The surface covered by the binder was a largely helical, hydrophobic stretch of a TetR-family transcriptional regulator from Actinomycetes, with charged residues along its margins. The binder was a helical miniprotein of 63 residues.

Target sequence: MTAGRPQEARVTTVILDAVLSELAEHGFGSMTVDGVAKRAGAGKGAIYRRWPSKIEMTAAAMRTLALPEGAAPDTGSLYGDVLALLADVNRWIGDERMRRLYPDLLAEAQRNPVLAEALMDTVGTPRRARARDILDRAATRGELAPGADSELLVDAMGALVFWRLIALFRPVTSEYLDRVARAICAFARTGPV

Starting binder sequence: SEAEERLRRLKRLVRSSIDPELWREAFFAIAYFDPDIYRARGVKFSKSSISEFMRFFREILSE

Co-folded model of the target and the binder:
């Protein structure tokens, strides 16, 4: 049956958007396949054909929120590159729907490895890859002390934006991003101790 | 262990940095998402609230 292939992709998109809307309004625990079907204007059969469970459906929806593919910032300095990366992450997490979704999904991911993997795929892995590229270039430019703990720097770059918004409920301002970028650069120059 | 060594490096960073308050928050954030650090300190990996988590790790920082 080939007639529905383009429509199958459109129906998938509509369903996954409905999942995100249901999650944002009701949370993971209260979301049901029936509620998603009603919001999407789709049959439950279409949903079950695509995903065998609420968990798999939710994981698929989370992946549609992935940080966009793209090259790491390359401004010519560690400071500029870090600042640009943090601004991208801040823009991604600062979306109103994402801010409502993320805390609930994070809590659920602690109990469910499928959701944990999906959460990592949306922003964690792509952000870390870009941070590593930035640090590699910084090392080539002599901006990292010998033996600098690059994995700790990678972790800190993402952690400070998410933690401030999600855990502390405080705004991520340009002044805060500058503060983080300066702190990252300072640590990069001191190396391991 | 690797997790214990990473925790020690984080604590030293907080103490020696030019911005210790910022790196204190980085300490909490990194520890929160790394269950191996929990395990290395004998902390149950649980559904504990963020405030309980911070209370426990605040004590670790004060050592």
């Amino acid at each position: 049956m080939t007639a529905g292939r383009p429509q199958e992709a459109r129906v998938t998109t509509v369903i996954l958007d409905a999942v995100l809307s249901e999650l944002a309004e009701h949370g993971f625990g209260s979301m049901t396949v029936d509620g998603v079907a009603k919001r999407a204007g789709a049959g439950k059969g279409a949903i079950y054909r695509r995903w065998p469970s609420k968990i798999e459906m939710t994981a698929a929806a989370m992946r549609t929120l992935a940080l966009p593919e793209g090259a790491a910032p390359d401004t010519g300095s560690l400071y500029g590159d870090v600042l640009a990366l943090l601004a991208d992450v801040n823009r991604w997490i600062g979306d109103e729907r994402m801010r409502r979704l993320y805390p609930d999904l994070l809590a659920e991911a602690q109990r469910n490895p499928v959701l944990a993997e999906a959460l990592m795929d949306t922003v964690g892995t792509p952000r870390r890859a870009r941070a590593r590229d930035i640090l590699d270039r910084a090392a080539t430019r002599g901006e990292l002390a010998p033996g600098a703990d690059s994995e700790l720097l990678v972790d800190a770059m993402g952690a400070l934006v998410f933690w401030r918004l999600i855990a502390l409920f405080r705004p991520v301002t340009s002044e805060y991003l500058d503060r983080v970028a300066r702190a990252i650069c300072a640590f990069a120059r001191t190396g391991p101790v | 262990s690797e997790a214990e060594e990473r925790l020690r490096r984080l604590k030293r960073l907080v103490r020696s940095s030019i911005d210790p308050e910022l790196w204190r928050e980085a300490f909490f954030a990194i520890a929160y998402f790394d269950p191996d650090i929990y395990r290395a300190r004998g902390v149950k990996f649980s559904k504990s609230s963020i405030s309980e988590f911070m209370r426990f790790f605040r004590e670790i920082l004060s050592e």

All structures and effects on binding described here were computed, and none was tested by experiment. Residues numbered above 100 belong to the target, and the rest to the binder.

At the start, binder helix 1 lay against D149, L152, F187 and V193. Helix 2 ran across A156, L160 and W163 toward L106, and helix 4 also met W163. Each trial applied a set of swaps to the incumbent, the best design up to that point.

Trial 1 made L10Y and E25F, placing aromatic rings where L10 had rested on L152 and E25 on L168. Following these swaps, the binder was predicted to bind far less tightly. It could not be placed on the target with confidence, so its contacts were unknown. Either ring may have been too bulky for its site. The starting design remained the incumbent.

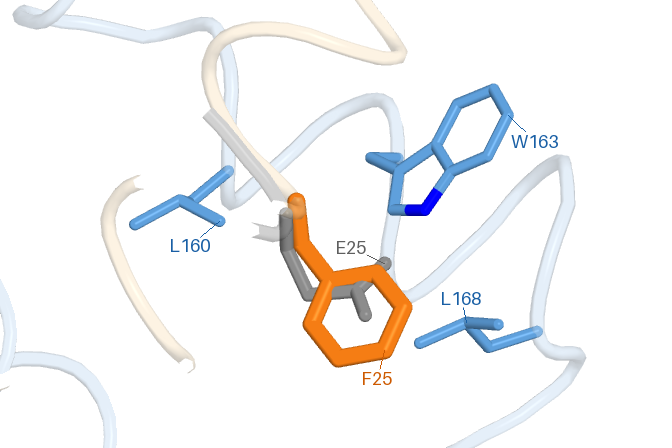
The E25F swap, with the old side chain in gray, the new one in orange, and target residues L160, W163 and L168 in blue. Each close-up shows one of several predicted models, with close polar atoms joined by dashes; some don't hold up in repeat predictions, and the text doesn't count them.

Trial 2 combined R6M, R12I and F53V. R6 had no steady partner, R12 lay against V193 and hydrogen-bonded to its backbone, and F53 touched W163. Predicted affinity fell sharply, and the swaps were dropped. No reliable bound arrangement emerged. Isoleucine cannot donate a side-chain hydrogen bond and valine has less reach than phenylalanine, so either loss could have contributed.

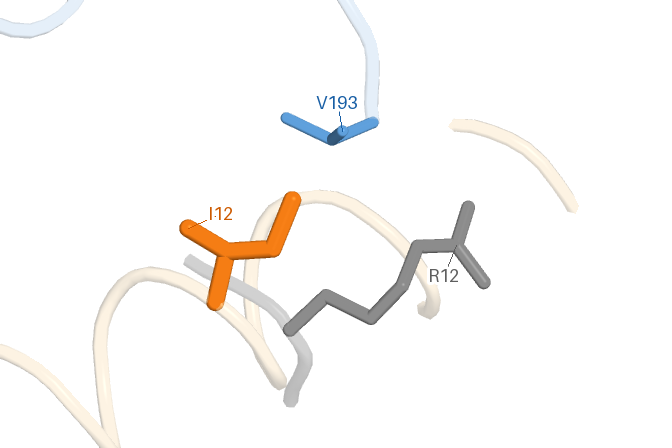
R12I beside target V193, with the variant laid onto the earlier design's pose.

Trial 3 paired L13M, at a helix 1 leucine touching F187, with Y38R, at a helix 3 tyrosine without lasting target contact. With both in place, modelled binding was stronger than for the incumbent. M13 kept F187 and also reached L152, while R38 found no steady partner. The longer, flexible methionine plausibly bridged the two hydrophobic residues, although its effect was not isolated. Both swaps were carried forward.

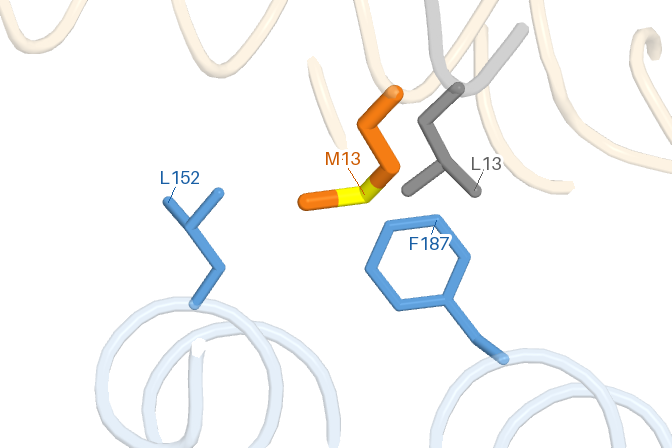
L13M with target L152 and F187.

Trial 4 made A29G and K44D. A29, in helix 2, sat against A159 and W163, whereas the loop residue K44 had no regular contact. The computed interaction gained strength over the incumbent. G29 only grazed its neighbours, but Y32 and F33 now reached I166 and R38 hydrogen-bonded to Q110, which F45 ceased to touch. Removing a methyl group may have let the helix settle differently against the target. This variant became the incumbent.

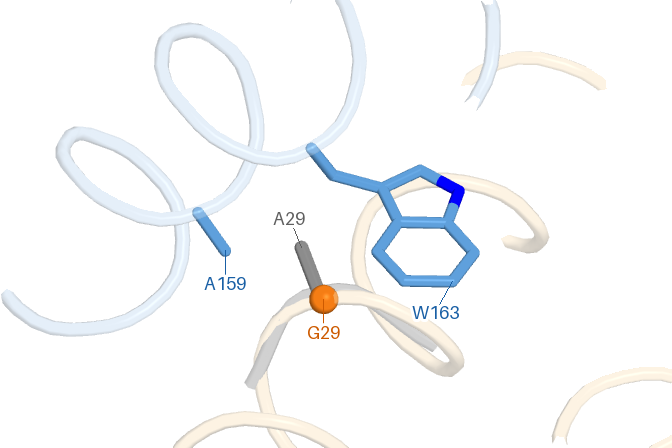
A29G with target A159 and W163.

Trial 5 introduced F45L in the loop and E52D and M54K in helix 4. Of the old residues, only M54 had a steady partner, W163. The variant was predicted to engage the target about as strongly as the incumbent did, and was not adopted. L45 brushed Q110, and K54 still lay on W163, presumably through its hydrocarbon stem. E25 traded its L168 contact for a hydrogen bond to W163, while Y32 lost Q110 and I166. Gains and losses may have cancelled.

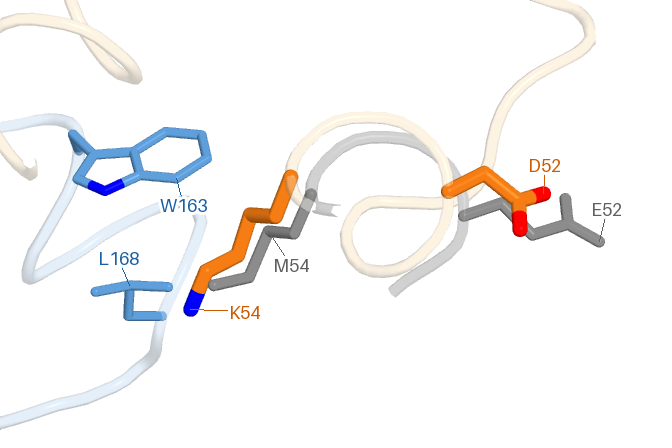
M54K and E52D with target W163 and L168.

Trial 6 joined F45L and M54K to I18E and F33L. The loop residue I18 had touched A186, and F33 had lain against L106, F162 and I166. After these four swaps, the binder was expected to bind more tightly. L33 contacted L106, A159 and F162, while L45 settled on L106 and A107 and made a backbone hydrogen bond to Q110. Y32 gained L106 and A167 but lost Q110, K54 stayed on W163, and E18 scarcely met A186. Since L45 had not reached this site in trial 5, the smaller residue at 33 may have allowed repacking around L106. All four swaps were kept.

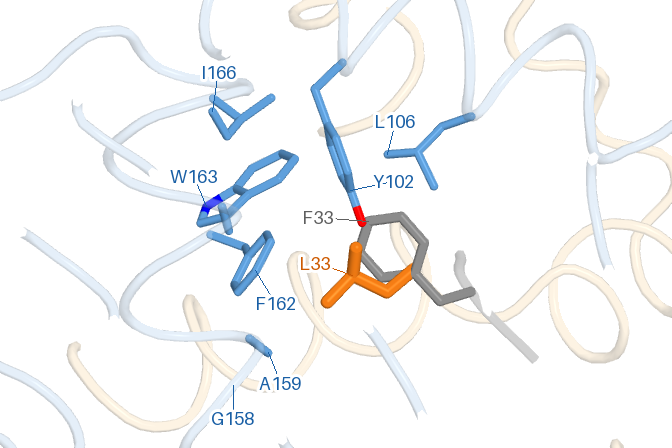
F33L among target residues including L106, A159, F162 and I166.

Trial 7 made W23M and E52D. The helix 2 tryptophan had spanned A156, A183, I184 and F187, and E52 had no steady contact. Predicted affinity went down steeply, leaving the incumbent in place. With no dependable pose, contacts could not explain the result. Losing the broad ring may have mattered in this combination, but the effect could not be separated from that of aspartate, which suits helices less well than glutamate.

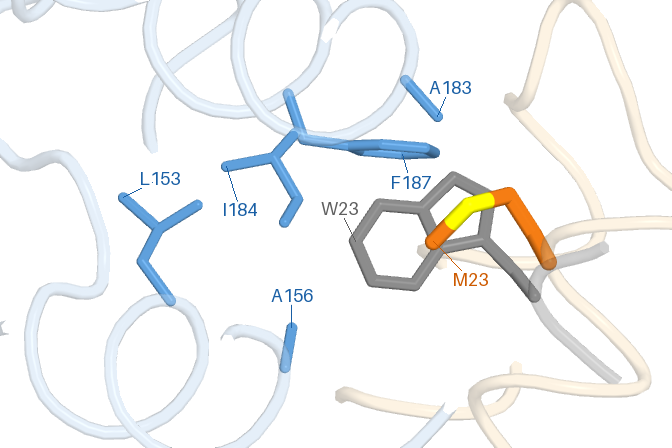
W23M with target L153, A156, A183, I184 and F187.

Trial 8 tested R9N and I30H. R9 had formed a salt bridge with D149, and I30 had rested on D155 and A156. With these swaps in place, computed binding was far weaker, and neither was retained. The binder's position became uncertain. Asparagine lacks the charge for a salt bridge, and a polar histidine ring may have fitted poorly where isoleucine had been.

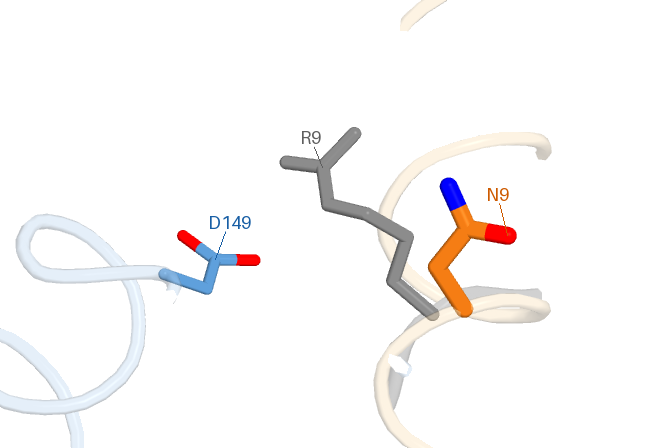
R9N near target D149, with the variant superimposed on the earlier design's pose.

Trial 9 combined R6F, R9M, L22D and L33A. In the incumbent, R6 and R9 paired with D155 and D149, L22 nestled among L160, Y176, R179 and V180, and L33 met L106, A159 and F162. The modelled interaction lost a great deal of strength, and the set was discarded. No trustworthy complex was obtained. Burying a carboxylate at 22 would probably be costly, though the removal of both arginines and the shortening of L33 were also plausible causes.

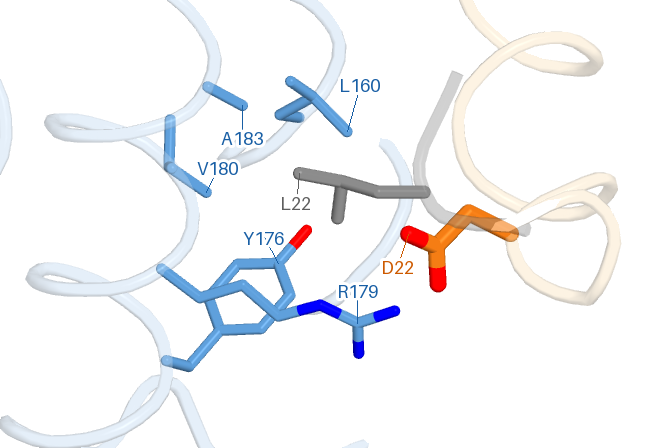
L22D among target L160, Y176, R179 and V180, with the variant laid onto the earlier pose.

Trial 10 made G29A, I30Q, Y32F and R38F. G29 had skimmed A159 and W163, I30 had touched D155 and A156, Y32 had met L106, W163 and A167, and R38 had hydrogen-bonded to Q110. The variant was predicted to engage the target far less strongly than the incumbent did, and was set aside. Its placement was unresolved. A polar amide at 30 or the missing hydrogen-bond donor at 38 might have hurt, but no swap could be singled out.

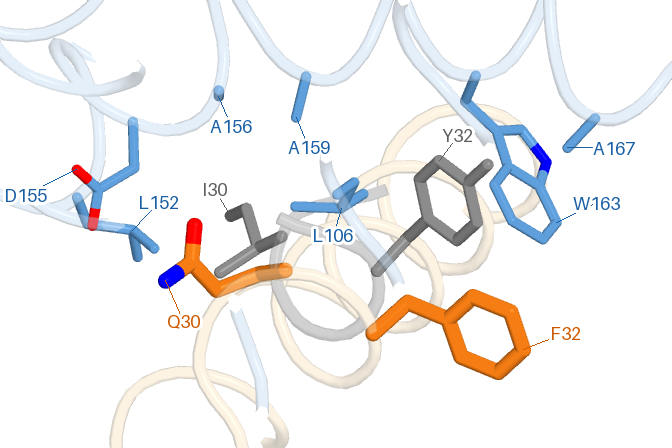
Y32F and I30Q with target residues including L106, D155, A156 and W163.

Trial 11 paired Y32F with L45H. Y32 lay on L106, W163 and A167, and L45 on L106 and A107, its backbone bonded to Q110. Following these swaps, the binder was expected to bind less tightly, so the incumbent stood. F32 kept L106 and W163 but lost A167. H45 touched only Q110, and the backbone hydrogen bonds from positions 43 and 45 disappeared. The tyrosine hydroxyl may have supplied useful reach, and histidine probably suited the nonpolar patch less well than leucine.

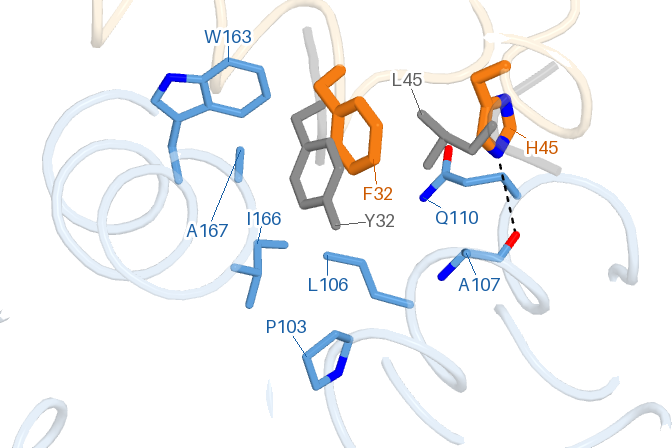
Y32F and L45H with target residues including L106, A107, Q110, W163 and A167.

Trial 12 introduced R9T, E18N and Y32Q. R9 had paired with D149, E18 had only brushed A186, and Y32 had spanned L106, W163 and A167. Predicted affinity dropped greatly, and the swaps were rejected. There was no convincing pose to inspect. The loss of the charge at 9 or the ring at 32 seemed a likelier cause than the peripheral change at 18.

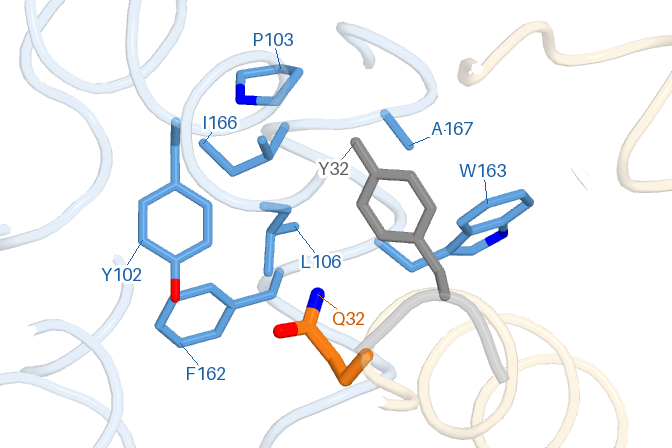
Y32Q near target L106, W163, I166 and A167, with the variant overlaid on the earlier pose.

Trial 13 made P20E, W23M and R24Q, all early in helix 2. P20 and R24 had no steady partners, and W23 occupied the site lined by A156, A183, I184 and F187. With these in place, predicted binding was stronger than for the incumbent. M23 touched A156 and A183 only lightly, but E21 gained a salt bridge with R179 and A26 reached A156. The helix may have shifted enough to repay the lost packing. Given trial 7, the effect of W23M appeared to depend on the swaps accompanying it. All three were carried forward.

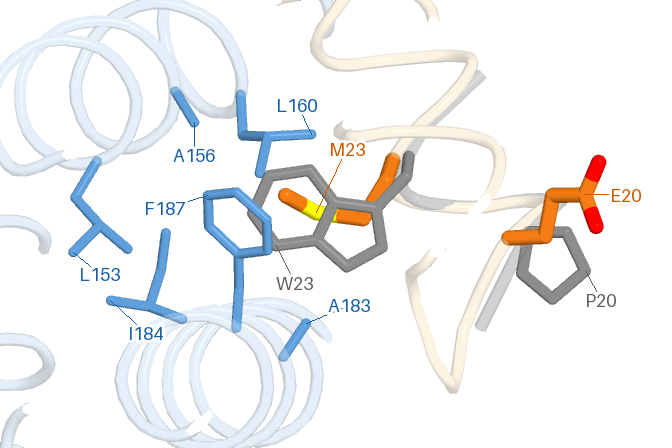
W23M and P20E with target residues including A156, L160, A183 and F187.

Trial 14 tested Y32M and L45R. Y32 by then contacted L106, W163, I166 and A167, while L45 covered L106 and A107. The computed interaction lost much strength against the incumbent, which was retained. M32 held only W163, and R45 merely skimmed Q110. L33 also lost A159, and V43 its backbone hydrogen bond to Q110. Both new side chains had left L106, suggesting that a flexible chain and a charged one covered this hydrophobic patch poorly.

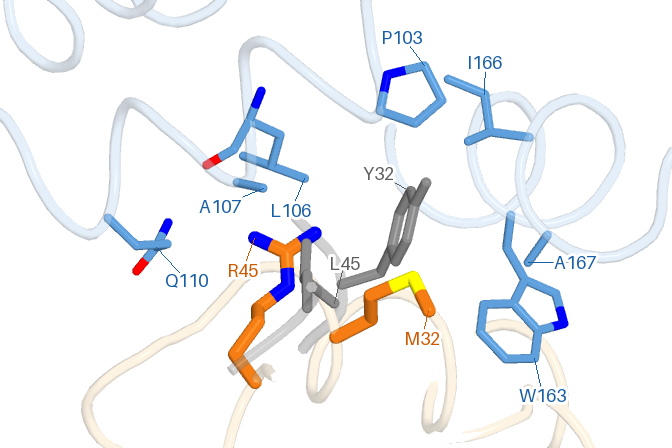
Y32M and L45R with target residues including L106, A107, Q110 and W163.

Trial 15 combined L10A, at the leucine resting on L152, with Y32Q, at the tyrosine between L106 and W163. In the prediction, this variant engaged the target far less strongly than the incumbent did, and it was not kept. Its binding mode could not be established. Both swaps removed nonpolar surface, and together they may have loosened two separate parts of the interface.

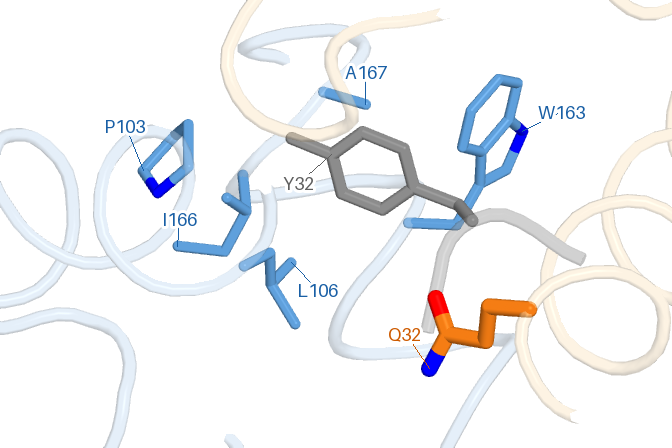
Y32Q with target L106, W163, I166 and A167, the variant placed on the earlier design's pose.

Trial 16 made M23L and R38Y. M23 had lightly touched A156 and A183, and R38 had both leaned on Q110 and hydrogen-bonded to it. Following these swaps, the binder was predicted to bind less tightly, and the incumbent was unchanged. L23 grazed L160, A183 and F187, while Y38 kept the hydrogen bond without the packing. R12 gained a bond to V193 and Y32 engaged Q110, but Y32 lost A167, L33 lost A159, and V43 lost its bond to Q110. These mixed changes offered no clear explanation.

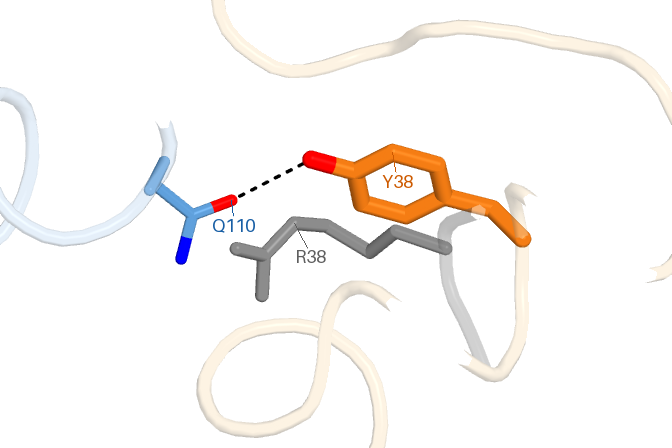
R38Y beside target Q110, with the old binder laid onto the new pose.

Trial 17 introduced G29A, L45F and I50V. G29 had just reached A159 and W163, L45 had covered L106 and A107, and I50, in helix 4, had met W163 and A167. Predicted affinity went down, and the swaps were dropped. V50 kept its partners and A29 pressed on A159 and W163, but F45 only brushed Q110. A26 lost A156, and Y32 lost L106 and A167 while gaining F162. The added methyl may have propped helix 2 away from the target, and phenylalanine may have been too large for the leucine's site.

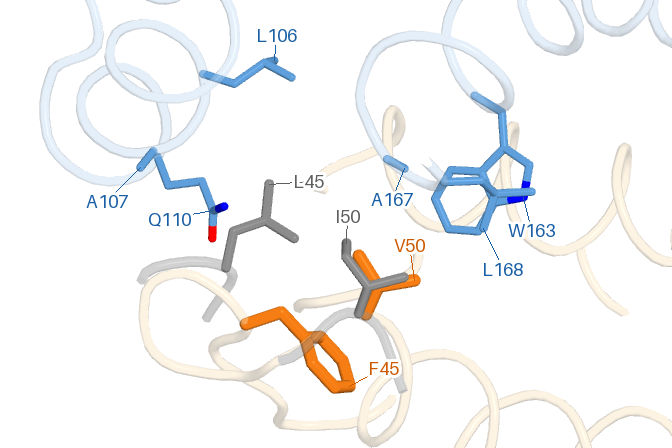
I50V and L45F with target residues including L106, A107, Q110, W163 and A167.

The best design overall came from trial 13 and was predicted to bind far more strongly than the starting binder. It carried L13M, I18E, P20E, W23M, R24Q, A29G, F33L, Y38R, K44D, F45L and M54K.

Final binder sequence: SEAEERLRRLKRMVRSSEDEELMQEAFFGIAYLDPDIRRARGVDLSKSSISEFKRFFREILSE

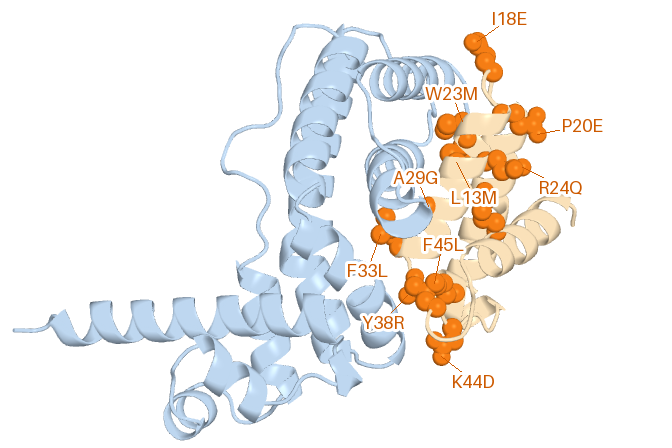
The final complex, with the target in pale blue, the binder in pale orange, and side chains that differ from the start as orange spheres.

Because swaps always came in groups, the preferences at single positions remained inferences. The predictions favored a hydrophobic face on helix 2, with L22 among L160, Y176 and V180, and A26 and I30 over A156. Further along, they favored glycine at 29, a tyrosine at 32 spanning L106, W163, I166 and A167, and leucines at 33 and 45 around L106. F28, I50, F53 and the stem of K54 surrounded W163, while the aliphatic L10 and flexible M13 covered the L152 and F187 patch. At the rim, the favored side chains were polar partners: R6 and R9 for D155 and D149, D19 and E21 for R179, D44 for R111, and R38 for Q110. Position 23 accepted methionine in one combination but not another. The predictions disfavored sets of swaps that put polar residues at 22 or 30, replaced L10 or Y32, removed the charge at 9, or exchanged L45 for a bulkier or charged side chain.